# Minibinder design against a Bacteroidota response regulatory domain-containing protein

Target sequence: MKRIWTGVIIDDQQGSIDYLMQLMDEIAYVKIIKTFNDPKEAKLFLRVNQVDFMILDVELGYTNGFDFLKTLPNTNLKTILYTAHEQYEDPGYDIGVVDVLLKEVSMSRLCAALRRLDTELARLLPVSTSDSLEYYFQYFTVRMGYRYVRNLVWIKNIIYVESANGTITIHMVDREPLKCNNSMRQVMEVLPIKWFKQIHQSFVININFFYSYEKGAVRMTVDNKKLPTGDKKIYSDFFTFINSNVLGD

Starting binder sequence: MSDEEFQRALAEAKRVFAAGIEMLAQGYSPDEVRRRLREMMKDSSEFVREEVMEAFEQYVRFNQ

In silico complex, binder last:
């Protein structure tokens, strides 16, 4: 399968987005899956969806791109700044973005930036020993809601997480399910999105236990329950996962 | 187990697990790696032995 990097554009000026989209359509190894005029909407999307990169305007109306970057959980998301002002070049490189582009970028300059992006993302691709340690030895603790008892949860043992009535239930292979007074948002902040995909407002799955998807429901390898899926546009990371490497495509 | 003891045991488990993964990458069979991991952990705590072997078996199941 050819490698295609997925990204988002965040810019409060639709004209800037439209110009970039026209150029990006000519580049086969990248795909913009969503664009945002409002950084609050972009932040919500990025919390539950894995994308490889973003193209980010520095001037976003009521906030700026540097402040927006500080609000993101950041491990592997790569950033290209797209700005009208040369003064943001040095500060952009100082914080480690892939490139800083001046607005109304030429095709040749955009291709150069995307080639640098491709190189940086390709370095992340083989599952490293470090990635394996982040899965097999990553844990968090949960408090039972009635006292100081804390339960250690190894993420490798999570099958799926379910949310109902303001609480979550963590379904695991090595013990009975744990109920705790946490939100799905809090859980997603500690689970690595490489292995954990949200499929519905109320369900997050561990893809190592994924068995099948059929007629809007997911089945796991170790639990016979059917888990409903939600909106394909909201939970697009999961749907990208199940549509990858389909035989005959 | 104290927090300090837990962190030392976890660090040991990570090092031993990483060695196991590297042996697989070098072409050792899972059976040979199991044997070598157990030898490396002969003086380790039960916690370290159990966590390393559980993680290694899951890794083999999902990645090989």
């Amino acid at each position: 399968m050819k490698r295609i990097w997925t990204g988002v554009i965040i810019d409060d000026q639709q004209g800037s987005i439209d110009y970039l989209m026209q150029l990006m359509d000519e580049i086969a190894y990248v795909k913009i899956i969503k664009t945002f005029n409002d950084p609050k909407e972009a932040k919500l999307f990025l919390r539950v969806n894995q994308v490889d990169f973003m193209i980010l305007d520095v001037e976003l109306g009521y906030t700026n791109g540097f402040d927006f970057l500080k609000t993101l959980p950041n491990t592997n998301l790569k950033t290209i700044l797209y700005t009208a002002h040369e003064q943001y070049e040095d500060p952009g490189y100082d914080i480690g973005v892939v490139d800083v582009l001046l607005k109304e970028v030429s095709m040749s300059r955009l291709c150069a930036a995307l080639r640098r992006l491709d190189t940086e993302l390709a370095r992340l691709l083989p599952v490293s020993t470090s990635d394996s340690l982040e899965y097999y030895f990553q844990y968090f603790t949960v408090r039972m809601g009635y006292r100081y008892v804390r339960n250690l949860v190894w993420i490798k043992n999570i099958i799926y997480v379910e949310s109902a009535n303001g609480t979550i239930t963590i379904h695991m292979v090595d013990r009975e399910p744990l109920k705790c007074n946490n939100s799905m948002r809090q859980v997603m902040e500690v689970l690595p999105i490489k292995w954990f995909k949200q499929i519905h407002q109320s369900f997050v799955i561990n893809i190592n236990f994924f068995y099948s998807y059929e007629k809007g429901a997911v089945r796991m390898t170790v639990d016979n329950k059917k888990l409903p899926t939600g909106d394909k546009k909201i939970y697009s990371d999961f749907f990208t996962f199940i549509n990858s490497n389909v035989l005959g495509d | 187990m104290s927090d300090e003891e837990f962190q030392r045991a976890l660090a040991e488990a990570k090092r031993v697990f990483a060695a196991g993964i590297e042996m697989l990458a070098q072409g050792y069979s899972p059976d040979e790696v199991r044997r070598r991991l157990r030898e490396m952990m002969k003086d380790s705590s039960e916690f370290v032995r159990e966590e390393v072997m559980e993680a290694f078996e899951q890794y083999v199941r999902f990645n090989q």

All structures and binding effects described here are computed predictions, and none has been measured.

## Helix 3 near the target's Trp154 and Lys156

Round 1 introduces p.Glu51Gln into helix 3 of the binder, and the variant outperforms the starting design in silico. Glu51 lies against the target's Trp154, and Gln51 keeps that contact. Further along the helix, the binder's Gln58 gains a hydrogen bond to the target's Asn157. Glutamine has nearly the shape of glutamate without the charge, so it may be easier to shield from water beside an aromatic ring. The mutation is carried forward.

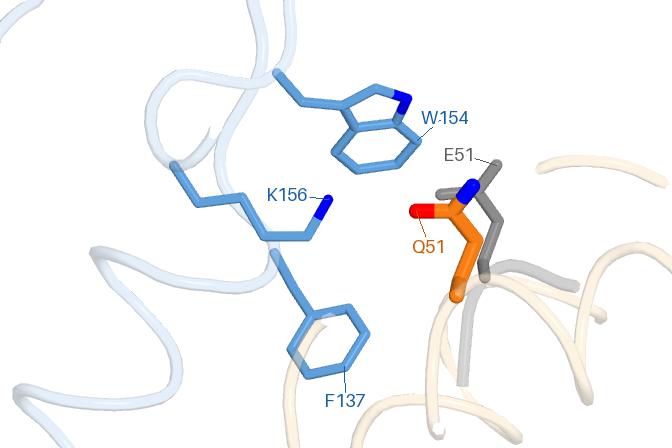
Close-up of p.Glu51Gln with target residues Phe137, Trp154 and Lys156, showing the old side chain in gray, the new one in orange and the target's residues in blue. In every panel, a dashed line is a polar contact in that particular model; the text counts only contacts that most of the models share.

Round 2 combines p.Ala18Arg/p.Glu54Ser, and predicted binding is about the same as for the best design so far. In helix 1, Ala18 only grazes the target's Thr129, whereas the longer arginine rests against it. In helix 3, serine trades the salt bridge between Glu54 and the target's Lys156 for a hydrogen bond. A small gain could be offsetting a small loss, or neither change may matter much. Neither is kept.

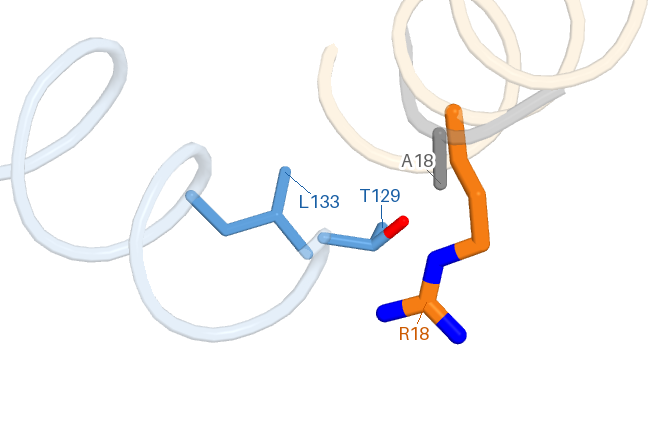
Close-up of p.Ala18Arg with target residues Thr129 and Leu133.

## The face of helix 3 toward the target's Tyr136 and Phe137

In round 3, p.Ala55Tyr/p.Phe62Leu is predicted to impair binding severely. Before the change, the binder's Ala55 sits against the target's Tyr136 and Phe137, and its Phe62 against the target's loop residues Asn208 and Phe209. Afterward the binder cannot be placed with confidence, so there are no new contacts to interpret. A tyrosine may simply not fit where a methyl group meets two aromatic rings, but its effect cannot be separated from that of Leu62. Both mutations are discarded.

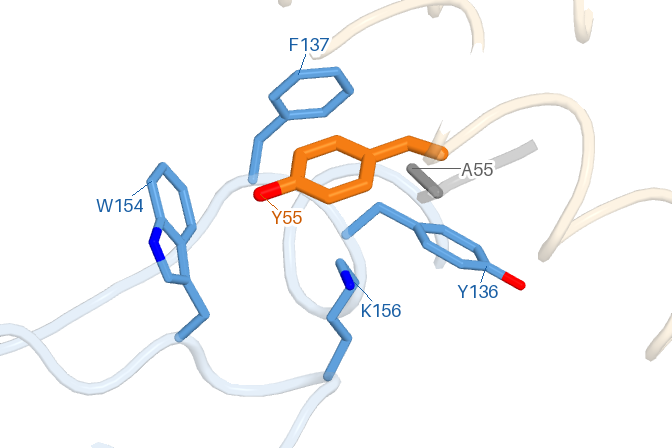
Close-up of p.Ala55Tyr with target residues Tyr136, Phe137, Trp154 and Lys156.

Round 4 tries p.Val52Asp, which underperforms the best design so far by a wide margin in silico. Val52 makes only glancing contact with the target's Phe137, and aspartate has no consistent contact with the target. The binder shifts, its Gln51 leaves the target's Trp154, and its Gln58 loses the hydrogen bond to the target's Asn157. Such a large effect from so marginal a contact suggests that valine helps hold the binder's helices in place, a role poorly suited to a charged group. Valine stays.

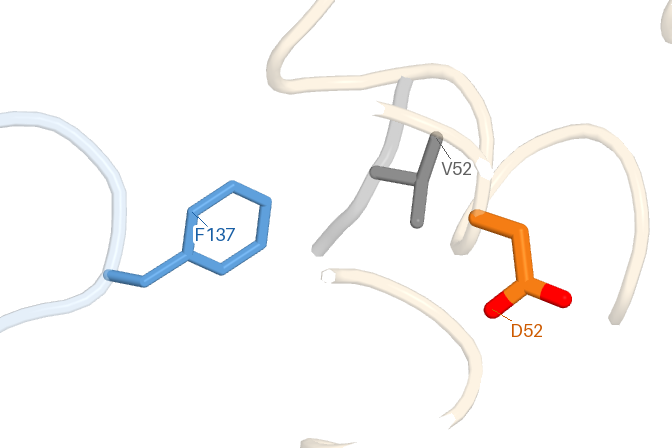
Close-up of p.Val52Asp with target residue Phe137.

With p.Tyr59Glu, round 5 is predicted to impair binding sharply. The binder's Tyr59 lies against the target's Tyr136. Glutamate keeps that contact and adds hydrogen bonds to the target's Ser132 and Tyr136, including a backbone hydrogen bond with the latter. Elsewhere, however, the binder's Gln51 parts from the target's Trp154, and its Gln58 loses both its packing with the target's Lys156 and its bond to Asn157. The new polar contacts appear not to make up for the missing ring and the looser fit along helix 3. The mutation is dropped.

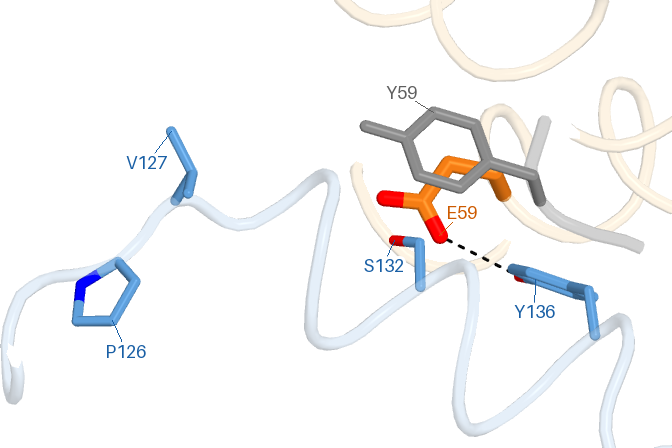
Close-up of p.Tyr59Glu with target residues Pro126, Val127, Ser132 and Tyr136.

Round 6 pairs p.Lys14Val/p.Gln58Leu and falls far behind the best design so far in silico. In helix 1, the long side chain of Lys14 spans the target's Leu133 and Phe137, while valine reaches only Phe137. Leu58 still touches the target's Tyr136 and Lys156, but it cannot form the hydrogen bonds that Gln58 makes to the Lys156 backbone and to Asn157. The binder also moves on the target. Both mutations add hydrophobic character while removing contacts, and either could be responsible. Neither is retained.

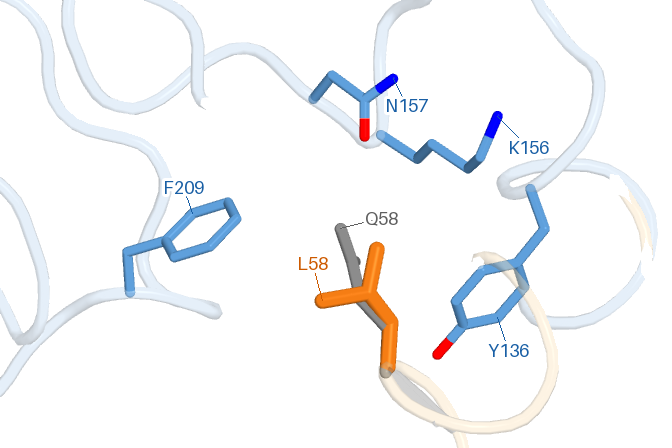
Close-up of p.Gln58Leu with target residues Tyr136, Lys156, Asn157 and Phe209, with the old binder laid onto the new pose.

Round 7 makes p.Glu54Asp, with essentially no change in predicted binding. Aspartate is one methylene shorter than glutamate but still forms the salt bridge with the target's Lys156. The flexible lysine can presumably meet a carboxylate at either distance. The best design so far keeps Glu54.

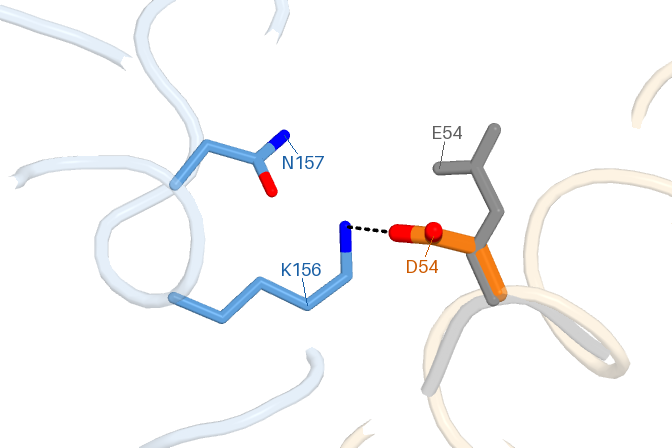
Close-up of p.Glu54Asp with target residues Lys156 and Asn157.

In round 8, p.Val52Trp underperforms in silico, though less drastically than aspartate at the same position. Despite its size, tryptophan finds no lasting contact with the target. Valine's light touch on the target's Phe137 disappears, and the binder again shifts. Since both a charged and a bulky replacement disturb the pose, position 52 probably needs a compact hydrophobic side chain that fits within the binder's own packing. The mutation is set aside.

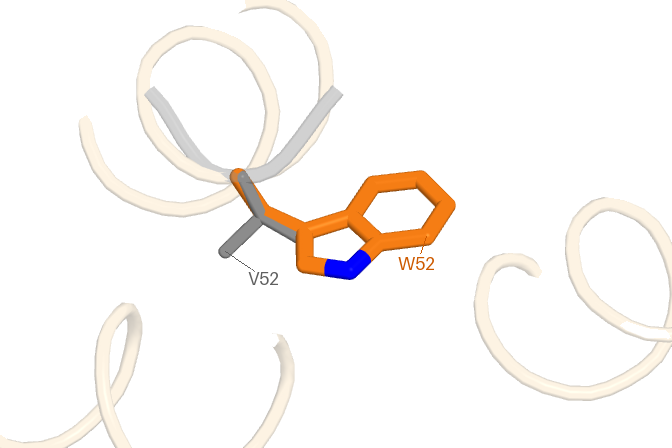
Close-up of p.Val52Trp, with the old binder laid onto the new pose and no target residue near enough to be drawn.

## Outer positions of helices 1 and 3

Round 9 places p.Phe6Gln near the start of helix 1, and it is predicted to impair binding heavily. Phe6 covers a patch formed by the target's strand residues Tyr139, Leu152 and Trp154, whereas glutamine holds no steady contact there. The binder shifts and helix 3 loosens too, with Gln51 leaving the target's Trp154 and Gln58 leaving the target's Lys156 and Asn157. A flexible amide seems a poor substitute for a flat ring on this largely nonpolar surface. Phenylalanine is retained.

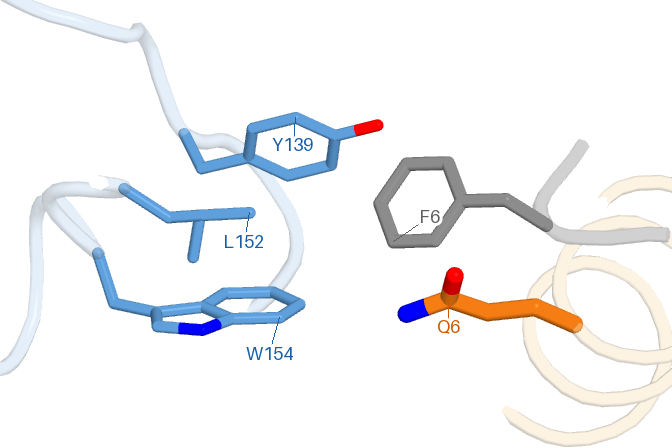
Close-up of p.Phe6Gln with target residues Tyr139, Leu152 and Trp154.

Round 10 tests p.Ala18Val, which performs on a par with the best design so far in silico. Where alanine merely brushes the target's Thr129, valine packs against both Thr129 and Leu133, and the pose shifts. The added contact brings no predicted benefit. Together with round 2, this suggests that binder position 18 is a tolerant site at the rim of the interface. Alanine remains.

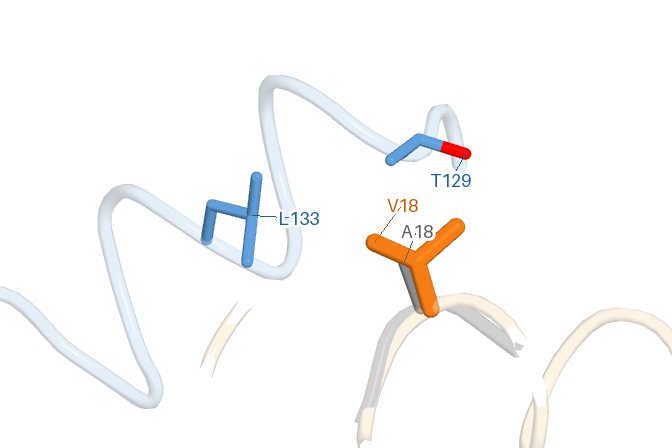
Close-up of p.Ala18Val with target residues Thr129 and Leu133.

For p.Phe6Ser in round 11, the prediction is a large impairment of binding. Serine is small and polar and keeps none of phenylalanine's contacts with the target's Tyr139, Leu152 and Trp154. As with glutamine, the binder moves, and its Gln51 and Gln58 lose the same contacts. The repeated pattern suggests that Phe6 anchors the pose for both helices. The mutation is not adopted.

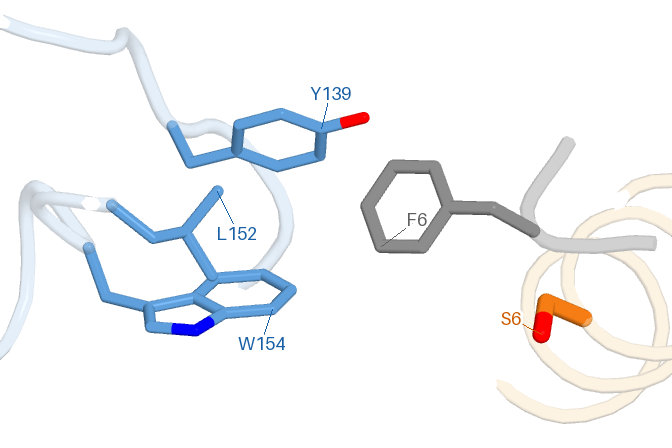
Close-up of p.Phe6Ser with target residues Tyr139, Leu152 and Trp154.

Round 12 brings p.Phe62Asn to the end of helix 3, and it is predicted to improve binding. Phe62 rests on the target's Asn208 and Phe209. Asparagine gives up Phe209, stays against Asn208 and forms a hydrogen bond to the target's Tyr136, while the binder settles into a different pose. A small amide may suit this partly polar edge better than a large ring, although the repositioning could also contribute. Asn62 joins Gln51 in the best design so far.

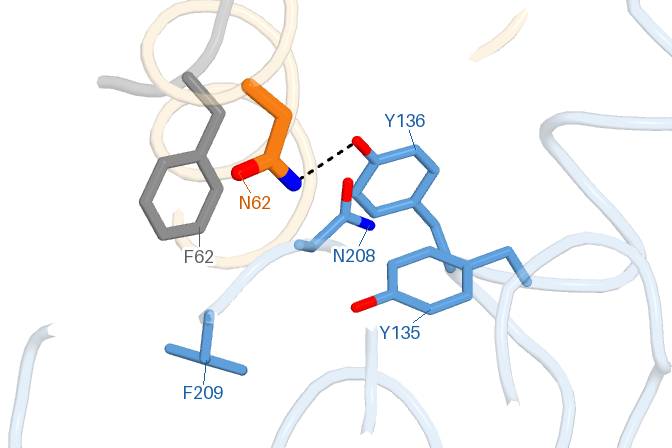
Close-up of p.Phe62Asn with target residues Tyr135, Tyr136, Asn208 and Phe209.

Round 13 applies p.Phe6Val to this updated design and strongly underperforms it in silico. Valine is hydrophobic, yet it too makes no stable contact with the target's Tyr139, Leu152 or Trp154. The binder's Leu10 also loses the target's Phe137, and the binder's Phe47 loses a contact it had with the target's Trp154. Hydrophobicity alone is evidently not enough. All three replacements at position 6 are consistent with a need for the reach and broad face of the phenyl ring, so Phe6 stays.

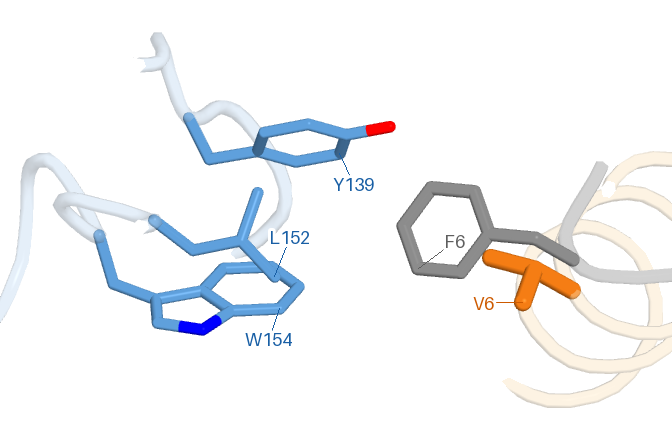
Close-up of p.Phe6Val with target residues Tyr139, Leu152 and Trp154.

## Around the target's Tyr136, Phe137 and Lys156

In round 14, p.Ala13Met/p.Glu54Asp outperforms the best design so far in silico. Like the alanine it replaces, Met13 in helix 1 contacts the target's Phe137, and Asp54 preserves the salt bridge to the target's Lys156. The binder's Gln51 gains a hydrogen bond to the target's Trp154, and its Ala55 now reaches the target's Lys156, while its Phe47 loses contact with Trp154.

Methionine's longer, pliable side chain may fit more fully against Phe137. Asp54 alone made no difference in round 7, but that was on an earlier design and Met13 has no test of its own, so the gain belongs to the pair. Both are carried forward.

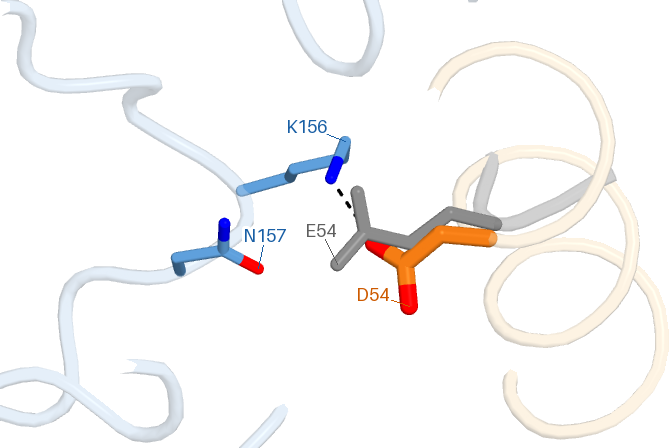
Close-up of p.Glu54Asp with target residues Lys156 and Asn157.

Round 15 returns to p.Tyr59Glu on the new background, where it is predicted to impair binding, though less than in round 5. Glutamate again stays against the target's Tyr136 and hydrogen bonds with it, including through the backbone. This time no contacts are lost elsewhere, so the contacts alone do not explain the decline. The cost may lie in losing the aromatic surface or in partly burying a charge. Tyr59 is kept.

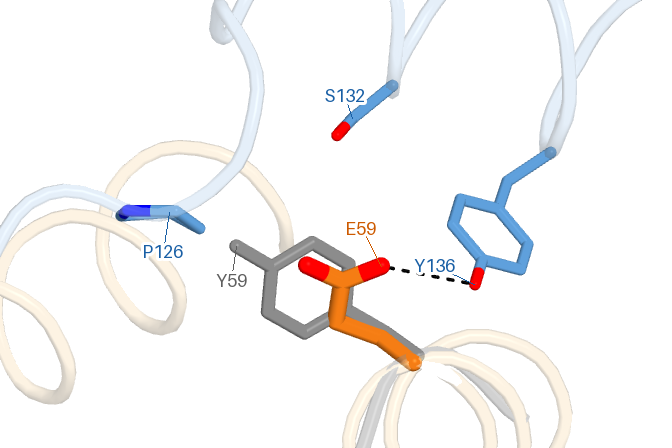
Close-up of p.Tyr59Glu with target residues Pro126, Ser132 and Tyr136, with the old binder laid onto the new pose.

Round 16 joins p.Ile21Lys/p.Tyr59Ile, and the variant underperforms greatly in silico. In helix 1, Lys21 only skims the target's Ser132, as isoleucine does. Ile59 still meets the target's Tyr136, but the binder's Asn62 loses its contact with the target's Asn208. These modest differences hardly account for the size of the drop. Losing the ring at position 59 would fit the glutamate results, but a lysine at position 21 could also disturb the binder's own packing. Neither mutation is kept.

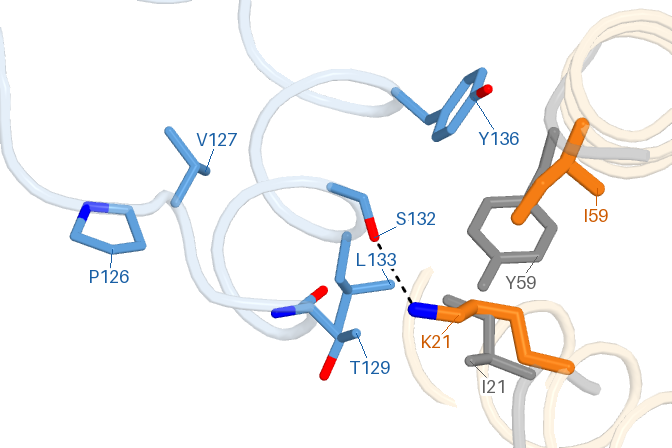
Close-up of p.Tyr59Ile and p.Ile21Lys with target residues Pro126, Val127, Thr129, Ser132, Leu133 and Tyr136.

## The whole interface

The best design overall comes from round 14 and carries p.Ala13Met/p.Glu51Gln/p.Glu54Asp/p.Phe62Asn. It far outperforms the starting design in silico, and its interface is predicted with confidence.

Final binder sequence: MSDEEFQRALAEMKRVFAAGIEMLAQGYSPDEVRRRLREMMKDSSEFVREQVMDAFEQYVRNNQ

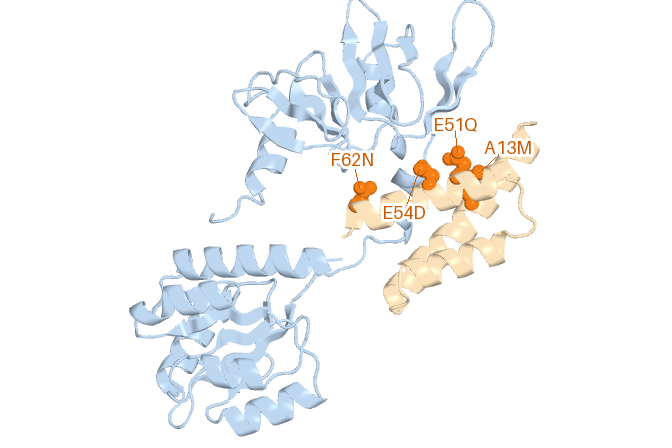
The final complex, with the target in pale blue, the binder in pale orange and the side chains that differ from the start as orange spheres.

## What the target wants from a binder

The predictions favor a helix 1 that covers the target's aromatic and nonpolar surface. Binder position 6 wants a large ring, as Phe6 provides against the target's Tyr139, Leu152 and Trp154. The binder's Leu10, Met13, Lys14 and Phe17 surround the target's Phe137, with Lys14 and Phe17 extending to Leu133, and the binder's Gln7 hydrogen bonds to the target's Tyr139. Of these, Gln7, Leu10 and Phe17 are never varied, so their importance is inferred from contacts alone.

On helix 3, the predictions favor neutral amides at binder positions 51, 58 and 62, where they can both pack and hydrogen bond, reaching the target's Trp154, Asn157 and Tyr136 respectively. Either acidic residue at binder position 54 pairs with the target's Lys156. The models also prefer a compact hydrophobic residue at binder position 52, tyrosine at 59 and probably a small side chain at 55, though the evidence for positions 55 and 58 comes only from paired mutations.

The changes to avoid, by these predictions, are a smaller or polar residue at binder position 6, charge or bulk at 52, and an acid in place of the ring at 59. Extra contact is no guarantee of better predicted binding, since more packing at position 18 brings no gain and more hydrogen bonds at position 59 accompany a loss.